Client: Which surface of the target, a transcriptional regulator from Nostoc sp., does the binder cover?

Consultant: A mostly helical face, with a hydrophobic patch bordered by glutamates. Every structure and outcome here is a computed prediction, untested by experiment.

Client: The target sequence is: MTPTSSQQTYTDLLIQYQPKPIKTEQEYNRALTAVEGMMSGELTEAETALFELLVLLIENYEERHYSMGEPKPVATLESLMHEFDV

The starting design, a 94-residue minibinder, is: HKKKKRERERERKLARLEMRVLLRLLRRVLKKLQKAIENGDDEKDEIFEVEREEAEKLSERMKALFDRNRDDEEAISFYNRFQQVLALVLELIQ

Structure prediction before any mutation:
């Protein structure tokens, strides 16, 4: 039984990425950049588990900051029209 | 048979997750472009160049994922949503 020298374990990935709840826009953007970087190659099972965790954290932040420039349908236009008394 | 079927299910689940991330990344591109236009930023040309390159990279990755998952209804849905956002991005850049 020999360790695979070219693949990181899940523990190695936790140390590298240090996933935590996201509290700031800067942290959010770093998390997005991190998952983008992970996608540059094929993900191992360990990397997939970490990737899933990072995406959950990203989505949690987004739920708390729903209006972060997501393209909005007609409902958003109606809000702006009402606010500006058009 | 079971291992191969389970492996394909994992690959399809992962591809959908990656497509969700790519869509979020492209929405981030759109937000940065809209902000630059709204603010009348003197750095607008630099921001446009950086974000154009990012959008191209995201589009290549999305196409690669979609090409491997053309028979998956959810992948088709994510691809179409991505293309809608990309159209808005391209309109702002050009």
């Amino acid at each position: 039984m020999t360790p695979t020298s070219s693949q990181q374990t899940y523990t190695d990935l936790l140390i590298q990425y240090q996933p935590k709840p996201i509290k700031t826009e800067q942290e959010y953007n770093r998390a997005l950049t991190a998952v983008e970087g992970m996608m540059s190659g094929e993900l191992t099972e360990a990397e997939t588990a970490l990737f899933e965790l990072l995406v959950l954290l990203i989505e949690n932040y987004e739920e708390r900051h729903y209006s972060m420039g997501e393209p909005k349908p007609v409902a958003t236009l109606e809000s702006l029209m009402h606010e500006f008394d058009v | 048979h079971k291992k191969k079927k389970r492996e394909r299910e994992r690959e399809r689940k992962l591809a959908r997750l990656e497509m969700r991330v790519l869509l979020r990344l492209l929405r981030r591109v759109l937000k940065k472009l809209q902000k630059a236009i709204e603010n009348g930023d003197d750095e607008k040309d630099e921001i446009f160049e950086v974000e154009r390159e990012e959008a191209e990279k995201l589009s290549e990755r999305m196409k690669a994922l979609f090409d491997r998952n053309r028979d998956d209804e959810e992948a088709i849905s994510f691809y179409n949503r991505f293309q809608q956002v990309l159209a808005l991005v391209l309109e702002l850049i050009q």

How do they meet?

Consultant: Mainly through the binder's first helix, which lies across the target's L32, V35, M39, L43, F51 and V55. Binder arginines pair with the target's E59, E62 and E70, and the second helix passes near target E36. Each round is compared with the incumbent, the best design so far.

Client: Suppose L25→F and R27→M are introduced into the binder. What happens to its binding?

Consultant: It would probably weaken greatly. In the incumbent, L25 rests against the target's L32 and E36, while R27 forms a salt bridge with target E70. The variant cannot be placed on the target with confidence, so its contacts are unknown. A bulky ring may not fit, and methionine cannot form a salt bridge, but this round does not separate those effects.

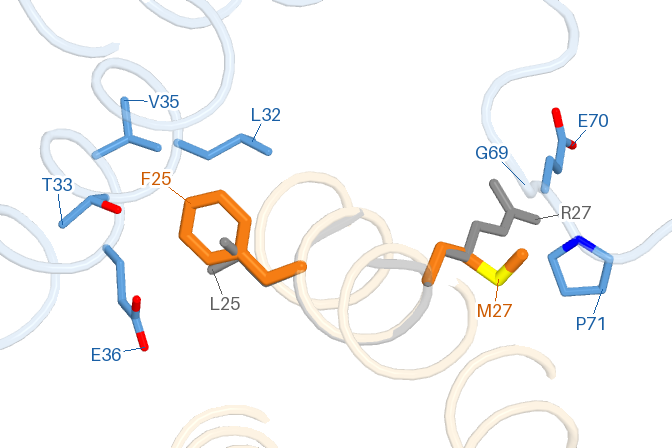
L25→F and R27→M laid onto the incumbent's pose near target L32, E36 and E70, with old side chains gray, new ones orange and target residues blue. Dashes in these pictures mark polar contacts in a single prediction; the text follows the consensus of the predictions, so the two can differ.

Client: Does R28→Y disrupt the binder's association with the target?

Consultant: Yes, association is predicted to suffer. R28 lies against target L32 and hydrogen bonds to both the side chain and backbone of target N29. Tyrosine keeps the packing and the side-chain bond but loses the backbone bond. New contacts from binder K31 to target Y66 and binder R61 to target M39 do not compensate. Arginine's flexible reach and multiple donors may suit this spot better than a single hydroxyl.

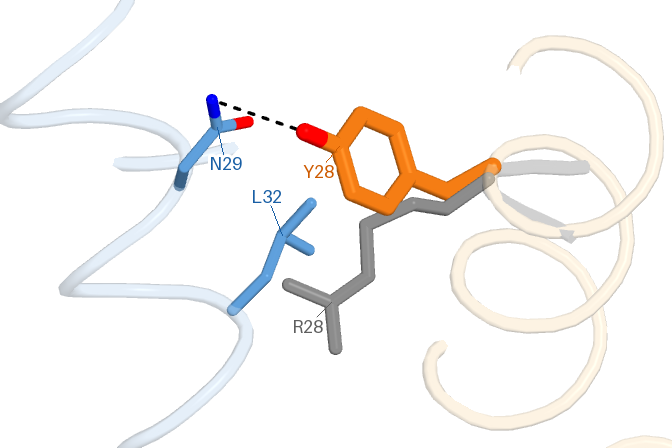
R28→Y beside target N29 and L32, with the old binder laid onto the new pose.

Client: Any binding benefit from E18→N?

Consultant: None. It's a predicted liability. Both residues touch the target's M39 and F51, but binder L14 loses its contact with target L43. Glutamate's longer carbon stem may cover this hydrophobic surface better than a short amide does.

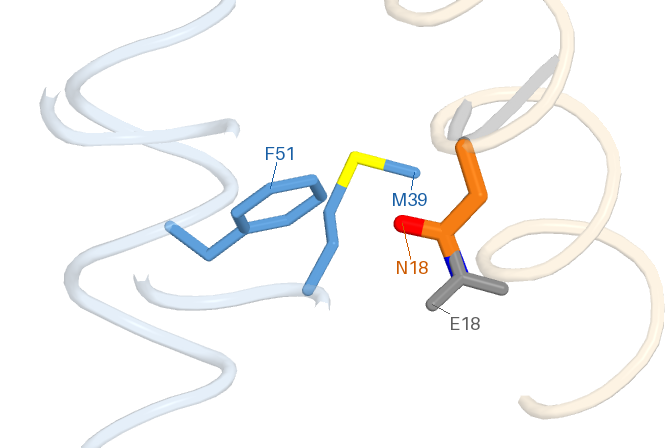
E18→N near target M39 and F51, with the old binder laid onto the new pose.

Client: Suppose we make L25→Y alone. What happens?

Consultant: Binding would likely be much weaker. Leucine's fit against the target's L32 and E36 gives way to a complex with no reliable arrangement. Since R27 is untouched, a ring at binder position 25 is enough to cause trouble, perhaps because it crowds the target helix.

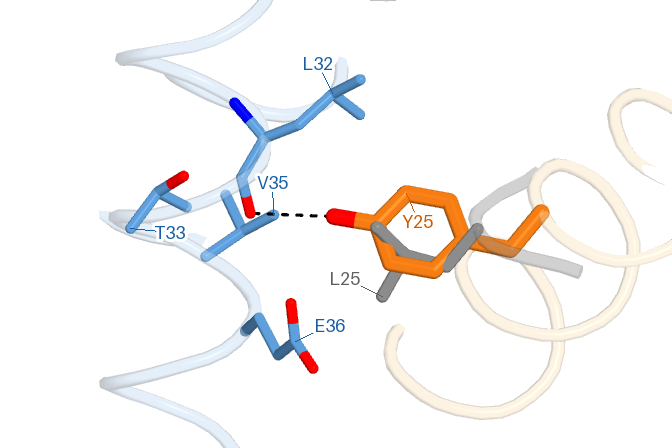
L25→Y near target L32, T33, V35 and E36.

Client: Do E54→H and R61→F together disrupt association?

Consultant: No, the prediction is that they promote it. Both sit on the binder's second helix. E54 holds a negative charge near target E36, whereas histidine packs against that glutamate and hydrogen bonds to it. R61 has no lasting target contact, whereas phenylalanine settles on target M39. Binder K57 gives up its salt bridge to E36. Relief of repulsion and added hydrophobic contact are both plausible reasons, and neither replacement can be credited alone. The incumbent now carries both.

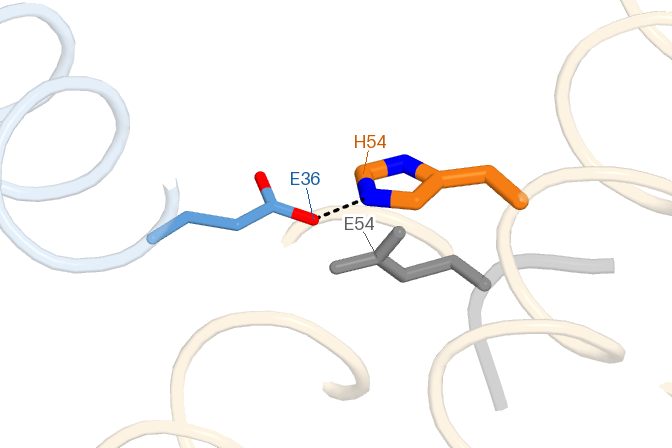
E54→H beside target E36.

Client: Is there any benefit from V21→M?

Consultant: No, it is expected to harm binding. V21 sits in the middle of the patch, on the target's V35, M39 and F51. Methionine keeps V35 and M39 and reaches V55 and I58, but leaves F51. The longer side chain may fit less snugly despite reaching farther.

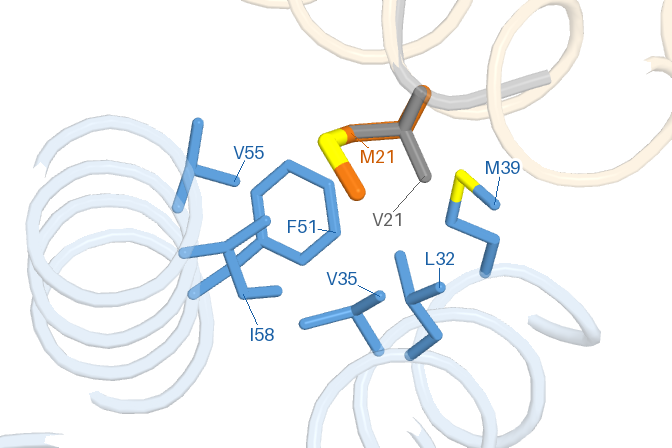
V21→M among target V35, M39, F51, V55 and I58, with the old binder laid onto the new pose.

Client: What would L25→Q do to binding?

Consultant: It would probably weaken it sharply. Glutamine hydrogen bonds to target E36 but gives up leucine's packing on L32 and E36, and the binder shifts. Binder R24 stops packing on target E59, and binder R28 loses hydrogen bonds to target T33 and the N29 backbone. With the aromatic results, this suggests position 25 needs both leucine's modest size and its hydrophobicity.

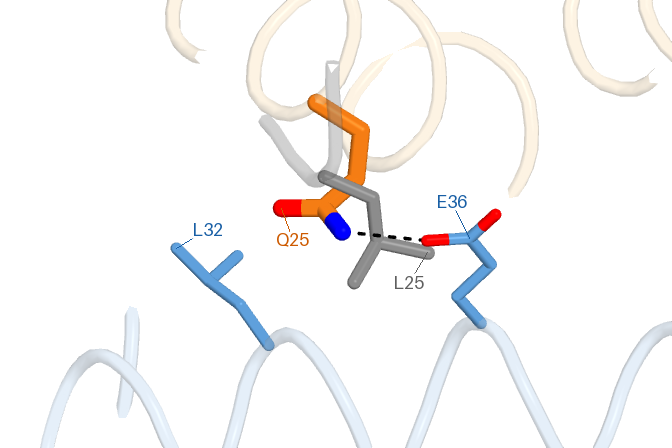
L25→Q beside target L32 and E36.

Client: Does the pair K13→H and R81→Q disrupt association?

Consultant: No, predicted association is essentially unaffected. K13 only grazes target E52, and histidine makes a hydrogen bond to it. Position 81, on the binder's third helix, has no persistent contact either way. A bond at the rim may gain little because water competes for it. Neither replacement is kept.

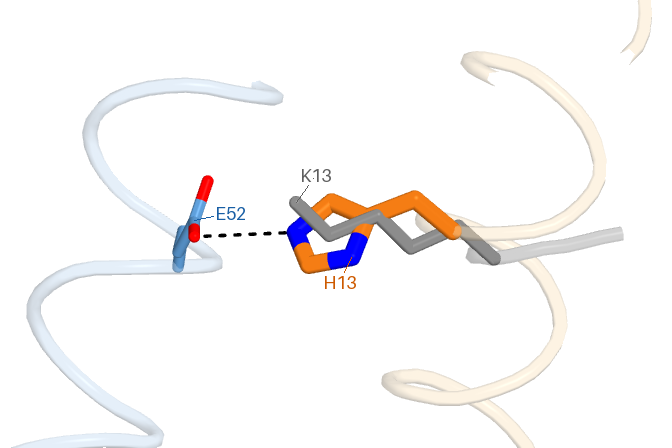
K13→H beside target E52.

Client: Any binding benefit from L14→Y?

Consultant: None, as modelled binding gets worse. L14 touches the target's L43 and F51. Tyrosine touches these and T48 too, but the binder moves and its V21 comes off F51. Accommodating the ring at the edge may cost a better fit in the center.

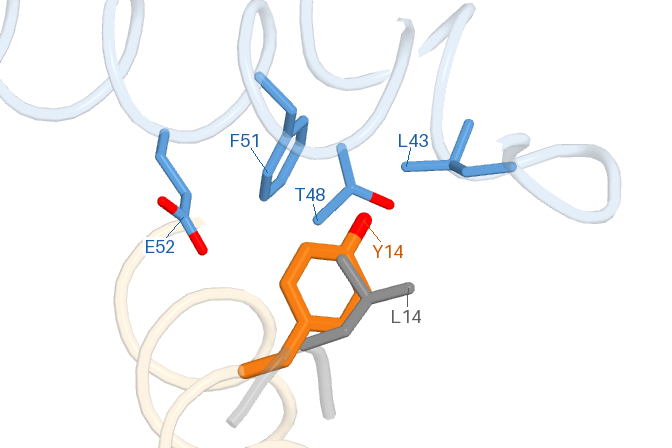
L14→Y near target L43, T48, F51 and E52.

Client: Suppose E18→Y is introduced. What then?

Consultant: Binding would likely improve. Tyrosine keeps glutamate's contacts with the target's M39 and F51 and extends to L43, while binder L14 lets go of L43 and F51. A broad ring probably covers this hydrophobic corner better, without bringing a charge into it. Y18 joins H54 and F61 in the incumbent.

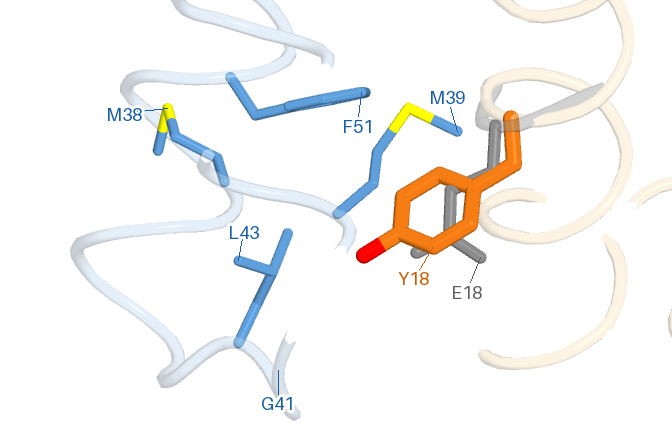
E18→Y among target M38, M39, G41, L43 and F51.

Client: Does R20→K disrupt association?

Consultant: No, it comes out about the same in the prediction. Lysine preserves the salt bridge to target E59, although binder R24 stops packing on that residue. Either positive side chain seems to serve, and the incumbent retains R20.

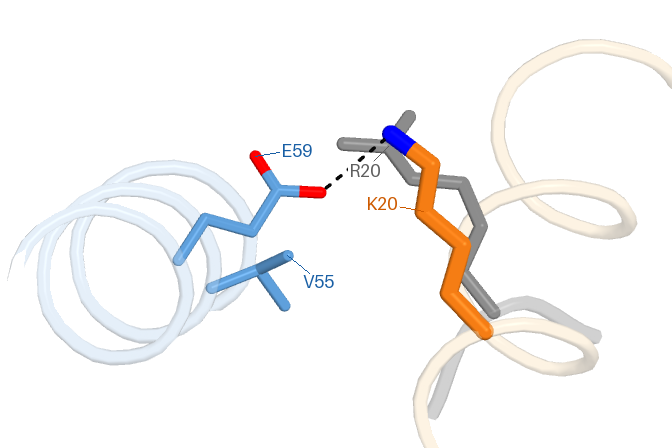
R20→K near target V55 and E59.

Client: Is anything gained from L14→H?

Consultant: No, it's a predicted setback. L14 now only brushes the target's L43 and T48, and histidine makes no consistent contact. So small a change in contacts does not readily explain the result, though leucine's greater tendency to form a helix could matter.

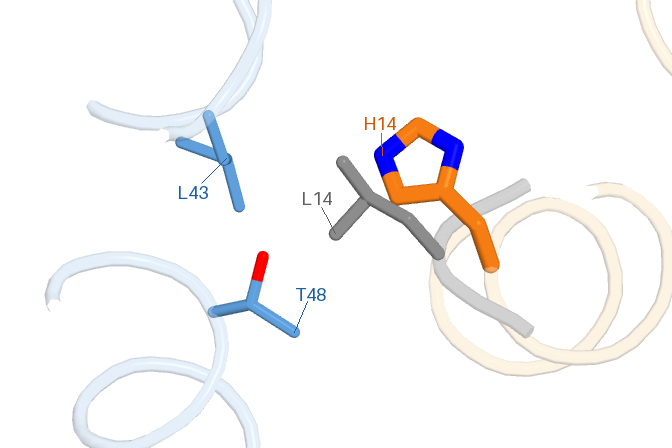
L14→H near target L43 and T48.

Client: If the binder takes Y18→N, what happens to binding?

Consultant: It would probably weaken. Tyrosine spans the target's M39, L43 and F51, whereas asparagine reaches only M39, and the binder slides. Asparagine has now fallen behind both glutamate and tyrosine, which suggests that this position rewards nonpolar coverage.

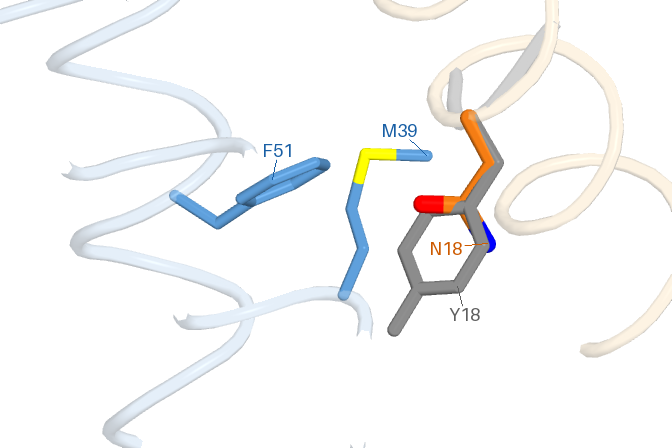
Y18→N near target M39 and F51, with the old binder laid onto the new pose.

Client: Does R24→K disrupt association?

Consultant: No, association is predicted to strengthen. Lysine retains arginine's packing and salt bridges with the target's E59 and E62, and also lies against L32 and I58, though binder V21 loses touch with target V35. The slimmer side chain may tuck its carbons against the patch while its tip still reaches the acids. K24 is carried forward.

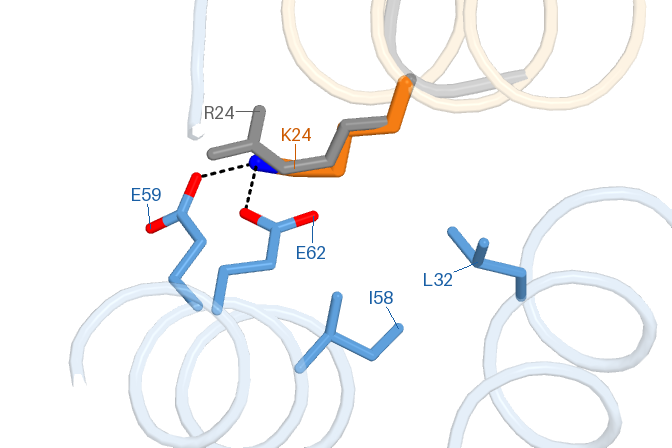
R24→K among target L32, I58, E59 and E62, with the old binder laid onto the new pose.

Client: Any binding benefit from K24→L with R81→L?

Consultant: None. The pair is a predicted liability. Leucine at 24 touches only target E62, losing the salt bridges and the packing on L32, I58 and E59. In this incumbent R81 forms a salt bridge with target E70, and that goes too. Removing positive charges beside an acidic rim probably hurts, but the blame cannot be divided between them.

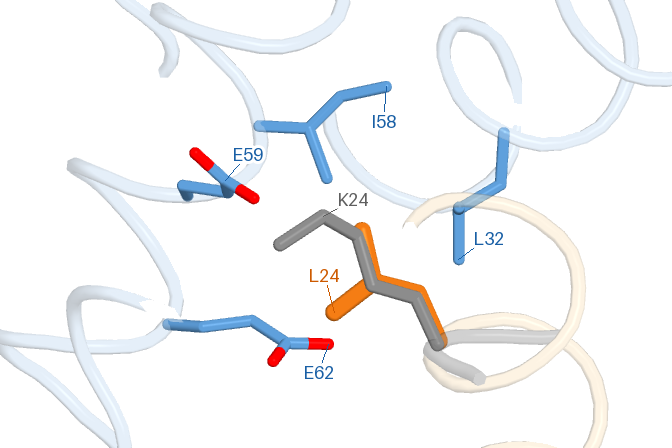
K24→L near target L32, I58, E59 and E62.

Client: Suppose V21→L is introduced. How does binding respond?

Consultant: It would likely decline. Leucine keeps valine's contacts with the target's M39 and F51 and adds V35 and V55, but binder K24 comes away from target I58. As with methionine, a larger side chain touches more and fares worse, so space here seems limited.

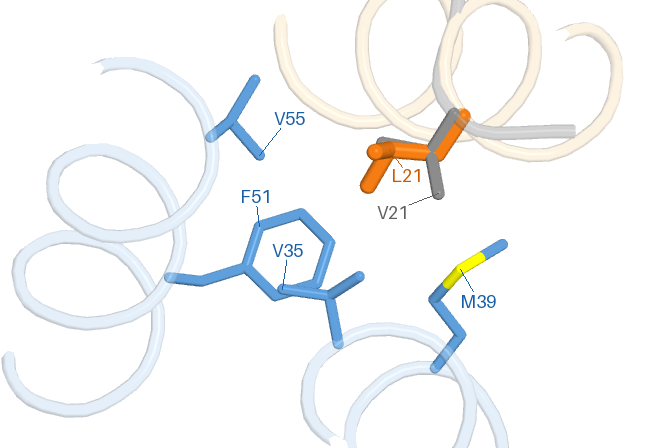
V21→L among target V35, M39, F51 and V55.

Client: Does R27→S disrupt association?

Consultant: No, the predictions show little change. In the incumbent, R27 hydrogen bonds to the backbone of M68, in a target loop, while serine makes no stable contact. That peripheral bond appears dispensable, but with no gain from the replacement, R27 stays.

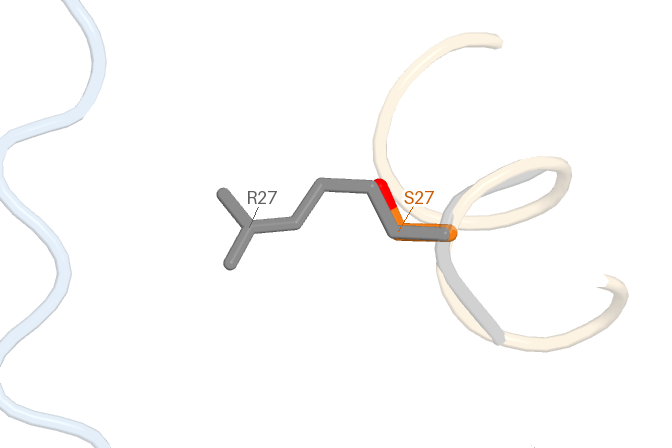
R27→S with the old binder laid onto the new pose and no target residue close enough to draw.

Client: Which design is best overall?

Consultant: The one carrying E18→Y, R24→K, E54→H and R61→F. It is predicted to bind far better than the starting design, with a confidently modelled interface.

Its sequence is: HKKKKRERERERKLARLYMRVLLKLLRRVLKKLQKAIENGDDEKDEIFEVEREHAEKLSEFMKALFDRNRDDEEAISFYNRFQQVLALVLELIQ

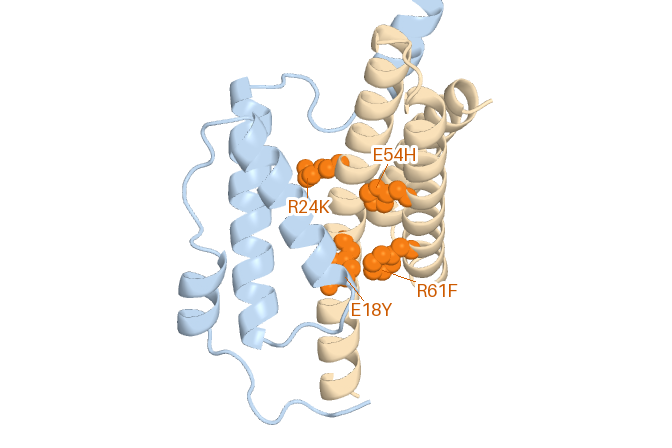
The whole final complex, with the target pale blue, the binder pale orange and side chains that differ from the start as orange spheres.

Client: So what does this target want from a binder?

Consultant: The predictions favor a helix with closely fitted hydrophobic side chains. That means leucine at binder position 25 against target L32 and E36, a small valine at 21 against M39 and F51, and tyrosine at 18 spanning M39, L43 and F51. Binder L17 and L22 complete that surface, though neither is varied here.

Around it, they favor lysine at binder position 24 for the target's E59 and E62, either arginine or lysine at 20 for E59, and arginine at 28 to hydrogen bond with N29 and T33. On the second helix, H54 and F61 are favored as a pair, facing target E36 and M39. Binder positions 13 and 27 look more tolerant.

Above all, the predictions argue against aromatic residues or glutamine at 25. They also disfavor larger side chains at 21, asparagine at 18, tyrosine at 28, tyrosine or histidine at 14, and removing the positive charges at 24 and 81 together. An added contact is not enough if it unsettles the fit around it.